Student: Which surface of the target does this binder cover?

Tutor: The target is 3-hydroxyanthranilate 3,4-dioxygenase from Burkholderia cenocepacia, and the site spans a proline-containing loop, neighbouring strands and a helix near the C-terminus. None of these binders has been made or assayed, so structures and binding effects alike are predictions.

Student: The target sequence is: MLSYGKPFNFQRWIDEHVHLLKPPVGNQQVWQDSDFIVTVVGGPNRRTDYHDDPLEEFFYQLRGNAYLNLWIDGKRERVELKEGDVFLLPPHVRHSPQRPESGSACLVIERQRPEGTVDGFEWYCDACGERVHRVELQLKSIVNDLPPLFDAFYESEEKRRCPRCGVVHPGKQGRTD

The starting minibinder, 63 residues long, is: MKSLAEKLVEIFRKGKGSSEEARELIHKHLSTEEEAYEFYEEIEDKLSDEELDQVFYYYYPIR

The two are predicted to dock like this:
Amino acid sequence: MLSYGKPFNFQRWIDEHVHLLKPPVGNQQVWQDSDFIVTVVGGPNRRTDYHDDPLEEFFYQLRGNAYLNLWIDGKRERVELKEGDVFLLPPHVRHSPQRPESGSACLVIERQRPEGTVDGFEWYCDACGERVHRVELQLKSIVNDLPPLFDAFYESEEKRRCPRCGVVHPGKQGRTD
Amino acid sequence: MKSLAEKLVEIFRKGKGSSEEARELIHKHLSTEEEAYEFYEEIEDKLSDEELDQVFYYYYPIR
């Protein structure tokens, strides 16, 4: 039985879904209840948090350009995702996707998380690079589980205070370049 | 009786510190992505980009 349906033209699928590849949601999952989580992510969208995925993430930048801000060996790095680029991100590499272009589309493939594993979300000091805050969760519902954790950070000067240099992280106004 | 859109605009007219009230209003009334897209179209030309982000940021694409 072909439980995920027959092959289909992916570019046509994207064209038919462009109205769902923009704010407020900006992404669409291609198949449901599958081990591979296959998502097309549009824009514009910028974020100041860094994601700690316990598994690999695959990127294929299908339309337009984007970039990932990363932390590699304690240094801020930028990886361009130019139209046509592919990239395989290793587990636990902290990444903050930046998708400034309206009309852009990126294929992102992840795996369903094994039971008991967590995803992390972190913020880093723009002045000195120290980690300011980290939250962890078993991702079950992005809509229900993430907002309270992010709100707790954004609304607290104490959580936003860099433990190394004392500078208060500006929250959503943080560095995205 | 004021619409959800009118209530939201009035909240932001109060000035700084209004984003939590705006998010609570939206969380109470929008429960699906379809509703979020429909409402975004209704409100997007009535709020600034920063105000829209403050209301809708929890729909972040993390994938």
């Amino acid at each position: 039985m072909l439980s995920y349906g027959k092959p289909f033209n992916f570019q046509r699928w994207i064209d038919e879904h462009v109205h769902l590849l923009k704010p407020p949601v900006g992404n669409q999952q291609v198949w449901q209840d599958s081990d591979f989580i296959v998502t097309v992510v549009g824009g514009p969208n910028r974020r100041t948090d860094y994601h700690d995925d316990p598994l690999e993430e695959f990127f294929y930048q299908l339309r337009g350009n984007a970039y990932l801000n990363l932390w590699i060996d304690g240094k801020r790095e930028r990886v361009e995702l130019k139209e046509g680029d592919v990239f395989l991100l290793p587990p636990h590499v902290r990444h903050s996707p930046q998708r400034p272009e309206s009309g852009s589309a990126c294929l992102v493939i992840e795996r369903q998380r094994p039971e008991g594993t967590v995803d992390g979300f972190e913020w880093y000091c723009d002045a000195c690079g120290e980690r300011v805050h980290r939250v962890e969760l078993q991702l079950k519902s992005i809509v229900n589980d993430l907002p309270p954790l992010f709100d707790a950070f954004y609304e607290s000067e104490e959580k936003r205070r860099c433990p190394r240099c004392g500078v208060v992280h500006p929250g959503k106004q943080g560095r995205t370049d | 009786m004021k619409s959800l859109a009118e209530k939201l605009v009035e909240i932001f007219r109060k000035g700084k510190g209004s984003s939590e009230e705006a998010r609570e209003l939206i969380h109470k009334h929008l429960s699906t992505e379809e509703e979020a897209y429909e409402f975004y179209e209704e409100i997007e030309d009535k709020l600034s980009d920063e105000e829209l982000d403050q209301v809708f940021y929890y729909y972040y694409p993390i994938r």

What does I to A at binder position 62 do?

Tutor: I62 lies in the binder's tail loop, with unknown contacts because the starting design cannot be placed reliably. Predicted binding is about the same. The alanine version has no dependable placement either, so the start remains the current lead.

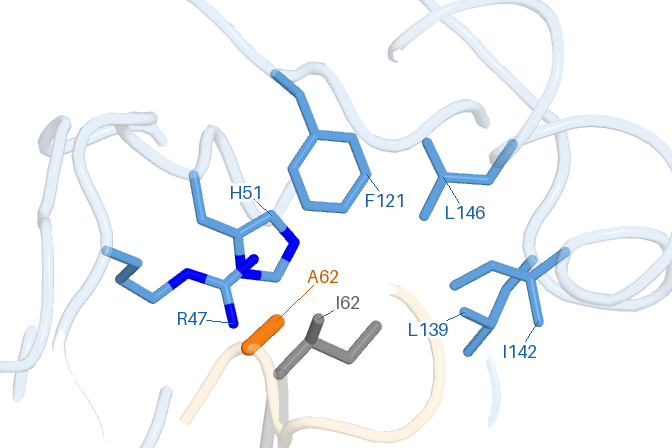
I to A at position 62, with the old side chain gray, the new one orange and target residues, including R47, F121 and I142, blue. The close-ups each come from a single predicted structure, whose polar contacts are dashed; some don't hold up in repeat predictions, and the text doesn't count them.

Student: What about H to N at position 29, E to R at 33, Y to F at 57 and R to N at 63?

Tutor: These span helices 2, 3 and 4 and the tail, all without known partners. Predicted binding hardly changes, and the candidate's placement stays uncertain.

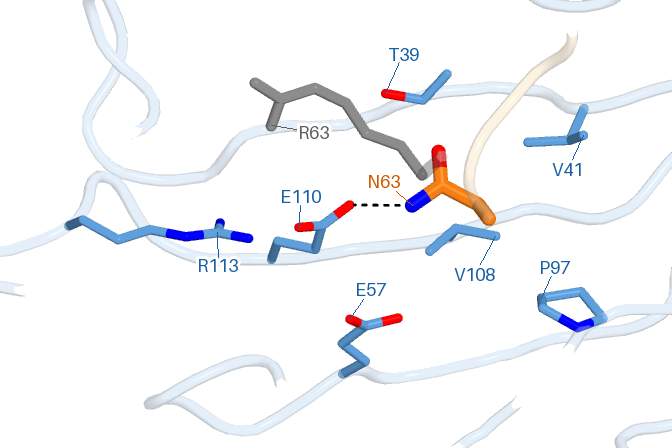
R to N at position 63, with target V41, V108 and E110.

Student: And A to Q at position 36, with I to H at 62?

Tutor: Neither A36, in helix 3, nor I62 has assignable contacts. Predicted binding is probably weaker, with no trustworthy complex to explain why.

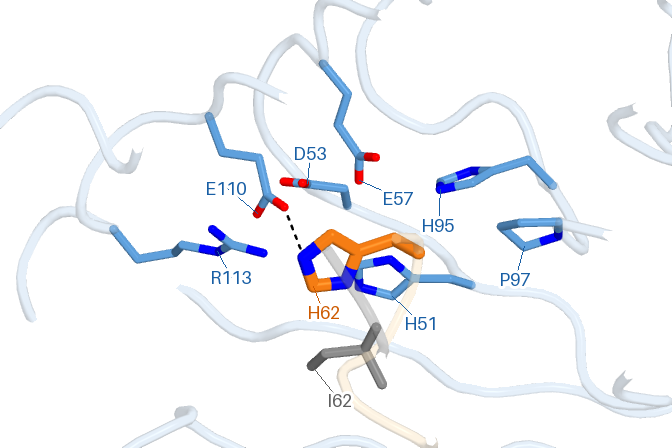
I to H at position 62, with target H51, H95 and E110.

Student: Y to H at position 40, with I to A at 62?

Tutor: Y40 is also in helix 3, and both residues' partners are unknown. This is probably a predicted loss, again without a settled geometry to interpret. The start remains the current lead.

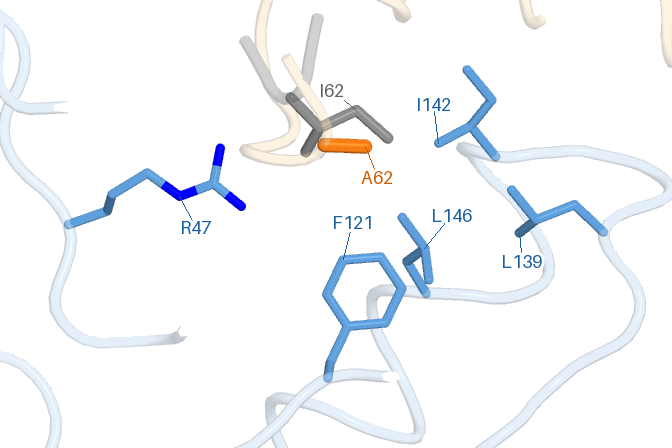
I to A at position 62, with target R47, F121 and L146.

Student: How about E to K at position 20, R to K at 23, E to N at 24 and R to N at 63?

Tutor: Three lie in helix 2 and one ends the tail, none with established contacts. Predicted binding is stronger, and this candidate becomes the current lead. The binder now has a defined placement. Its K23 forms a salt bridge with target E155, while N63 hydrogen-bonds to target N27, rests against V41 and V108, and makes a backbone hydrogen bond with R99. Binder K20 and N24 find no lasting partner, though removing two acids may ease the approach to an acidic patch. No substitution earns sole credit, and N63 appears in an earlier combination without benefit.

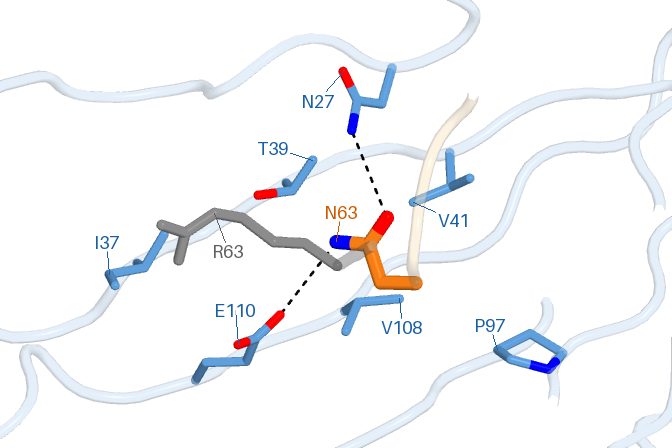
R to N at position 63, with target N27, V41 and V108.

Student: What follows from Y to L at position 40, Y to Q at 57, Y to L at 59 and I to Y at 62?

Tutor: Y40 lies against target P23 and P24. In helix 4, Y57 contacts target F150, Y154 and K172 and hydrogen-bonds to R47, D49 and Y154, while Y59 meets target V25. I62 touches target R47, F121 and I142. The predicted loss is large, and the binder no longer settles in place. Stripping three aromatic rings while enlarging residue 62 plausibly spoils the fit.

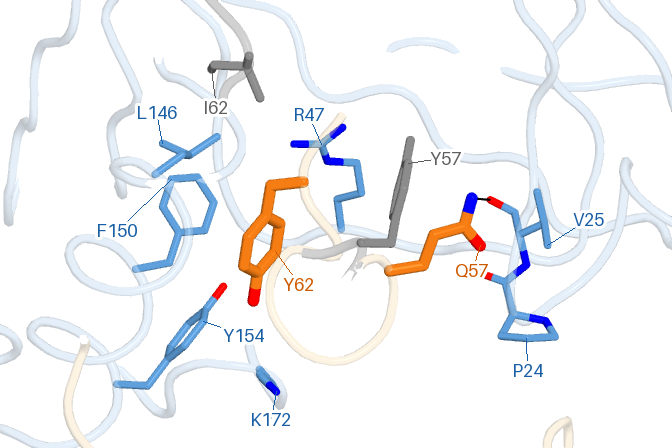
I to Y at position 62 and Y to Q at 57, with target R47, F150 and Y154 and the old binder overlaid on the new pose.

Student: And Y to W at position 59?

Tutor: Y59 leans on target V25. Predicted binding is much stronger, so W59 enters the current lead. Tryptophan reaches both P24 and V25, and its broader ring probably buries more of this nonpolar target loop.

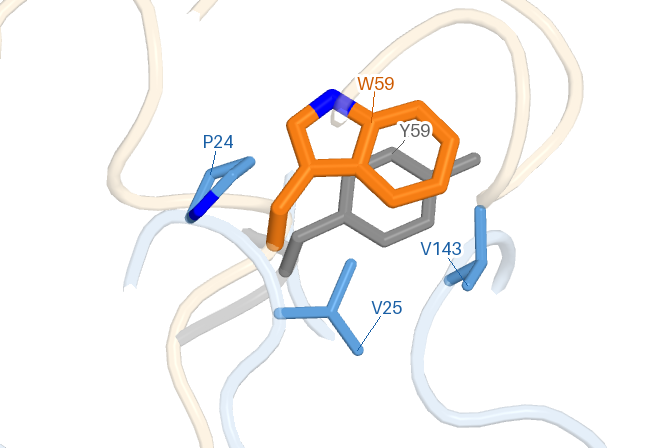
Y to W at position 59, with target P24, V25 and V143.

Student: S to K at position 31, with Q to E at 54?

Tutor: S31, in a loop, has no consistent target contact, and Q54, in helix 4, only grazes target K172. There is a slight predicted gain, and both substitutions carry forward. E54 forms a salt bridge with K172, while K31 stays unengaged and I62 loses target I142. The charge pair is the likelier cause, though it is not isolated.

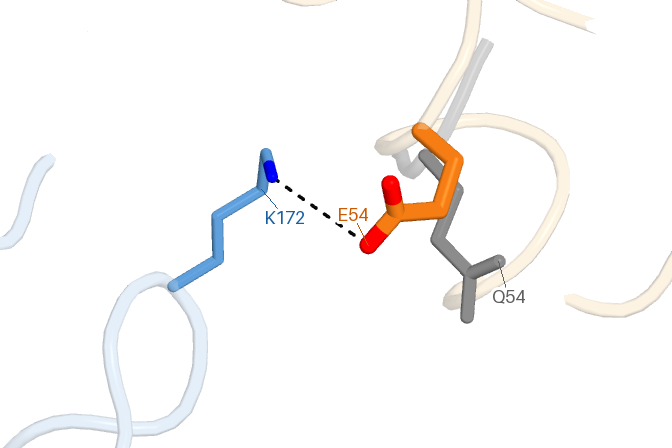
Q to E at position 54, with target K172.

Student: What about K to F at position 20, Y to H at 58, P to I at 61 and I to A at 62?

Tutor: K20 brushes target E155. Y58, in helix 4, contacts target P147 and hydrogen-bonds to D151. The tail's P61 nestles among target V25, G26, N27, V41 and N45, and I62 meets target R47 and F121. Predicted binding is far weaker. F20 adds little, H58 loses D151, I61 moves to target L146 and F150, and A62 scarcely reaches R47. Losing proline's rigid shape may unseat the tail, but the other substitutions could contribute.

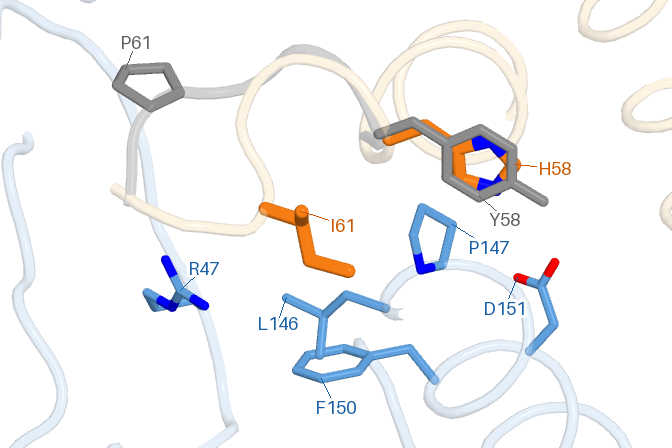
P to I at position 61 and Y to H at 58, with target R47, P147 and F150 and the old binder overlaid on the new pose.

Student: H to N at position 29, L to I at 30, E to V at 33 and Y to W at 57?

Tutor: H29 and loop residue L30 lack regular partners. E33 touches target V25 and hydrogen-bonds to Q28. Y57 lies against target F150, Y154 and K172, and in the current lead hydrogen-bonds to D151. The result is a predicted loss. V33 keeps only V25, and although W57 adds target P147, neither it nor Y58 bonds to D151. Those missing polar contacts may outweigh the added bulk.

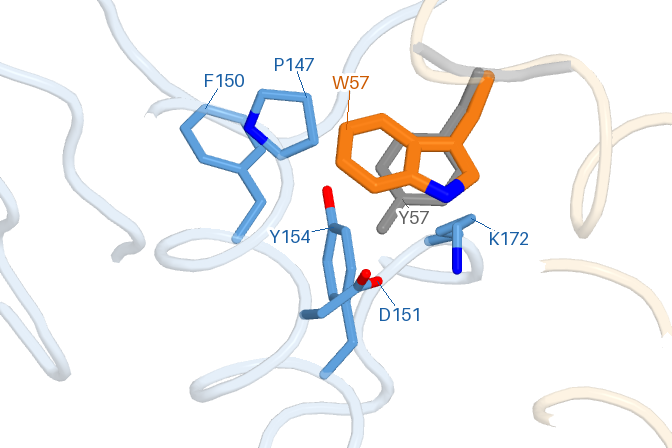
Y to W at position 57, with target P147, F150, D151 and Y154.

Student: What does E to A at position 33 do?

Tutor: It removes the glutamate that meets target V25 and Q28. Predicted binding is essentially unchanged, and the current lead keeps E33. A33 only skims V25, while binder K20 and D53 gain salt bridges with target E155 and R46, respectively. Either the Q28 bond matters little or these compensate.

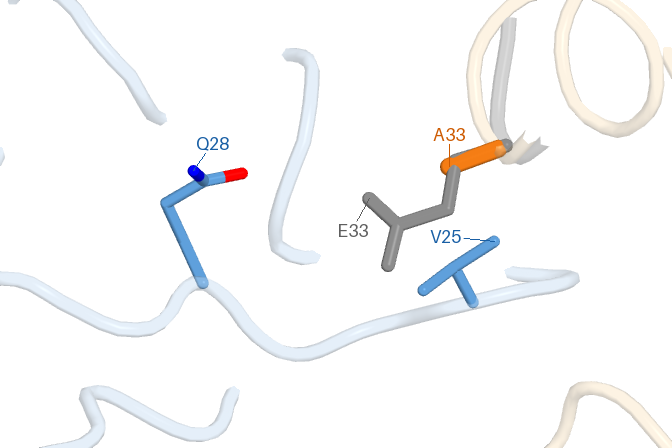
E to A at position 33, with target V25 and Q28.

Student: And Y to F at position 57, with P to I at 61?

Tutor: Y57 bonds to target D151 beside F150 and Y154, while P61 fits against target V25 to N27 and makes backbone hydrogen bonds with N45 and R47. A large predicted loss follows. The binder shifts: F57 moves to target V143 and P147, I61 loses N45 and meets R47, F121, L146 and F150, and binder Y58 leaves D151. The hydroxyl and the proline may both help align the binder, but their effects are not separated.

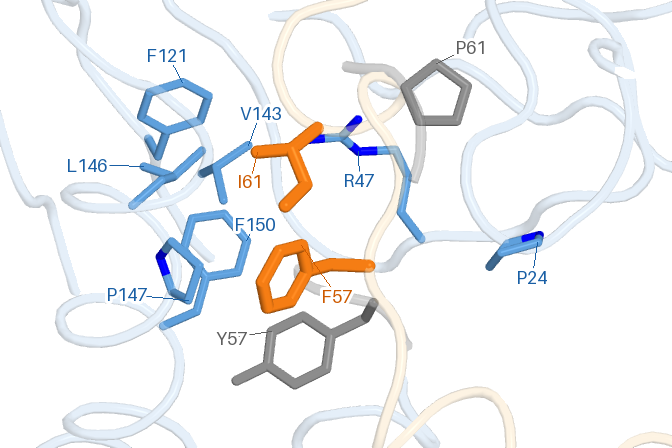
P to I at position 61 and Y to F at 57, with target F121, V143 and P147 and the old binder overlaid on the new pose.

Student: How about Y to E at position 57, W to K at 59, Y to D at 60 and I to E at 62?

Tutor: Y57 covers target F150 and Y154, W59 and the tail's Y60 share target P24, and I62 contacts target R47 and F121. Predicted binding is much weaker, and no reliable placement remains. Charged side chains are costly to bury, which likely makes them poor partners for these largely nonpolar patches.

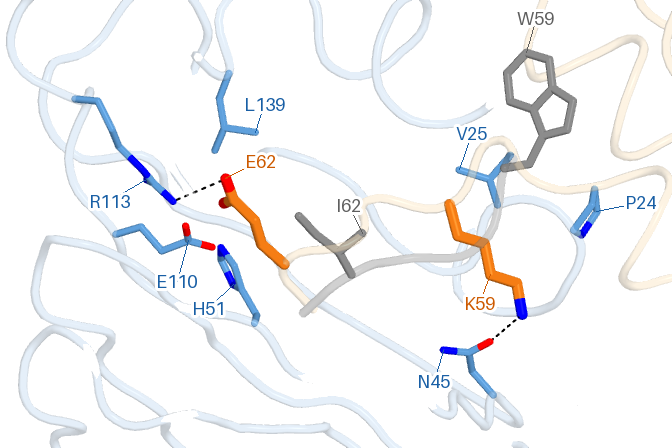
I to E at position 62 and W to K at 59, with target P24, V25 and E110.

Student: K to Y at position 20, Y to M at 37, Y to F at 58 and N to W at 63?

Tutor: K20 lightly touches target E155. Y37, in helix 3, lies along the target's loop, hydrogen-bonding to the backbone of L20, K22 and G26. Y58 bonds to target D151, and N63 to target N27. This candidate shows a large predicted loss. M37 and F58 retain nonpolar contacts but lose their hydrogen bonds. W63 trades N27 for target E110, and Y20 bonds to E155 while binder K23 loses that salt bridge. The new contacts apparently cannot replace the old polar network.

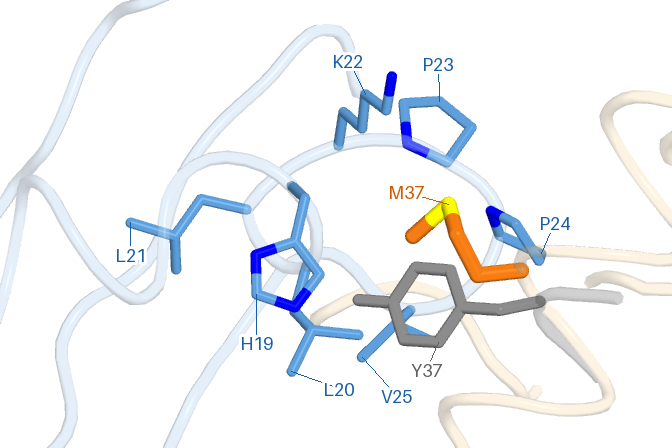
Y to M at position 37, with target L20, K22, P23 and P24.

Student: Which design is best overall?

Tutor: The current lead, carrying K20, K23, N24, K31, E54, W59 and N63. Its predicted binding is far stronger than the start's, with moderate confidence in the interface. Its sequence is: MKSLAEKLVEIFRKGKGSSKEAKNLIHKHLKTEEEAYEFYEEIEDKLSDEELDEVFYYWYPIN

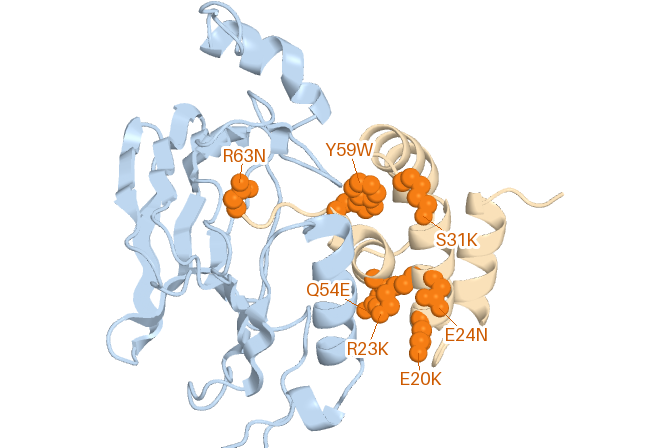
The whole final complex, with the target pale blue, the binder pale orange and side chains that differ from the start as orange spheres.

Student: What does this target want from a binder?

Tutor: The predictions favor aromatic rings around the target's P23 to V25 stretch, supplied by binder Y37, Y40, F56, Y60 and W59, the only gain traced to a single substitution. They favor tyrosines at 57 and 58 that bond to target D151, and complementary charges: K23 facing target D151 and E155, and E54 facing target K172. In the tail, they favor proline at 61, a nonpolar residue at 62 and asparagine at 63, while position 33 tolerates alanine. They disfavor replacing that proline, removing hydrogen-bonding tyrosine hydroxyls or charging the nonpolar contacts, though these warnings all rest on combined substitutions.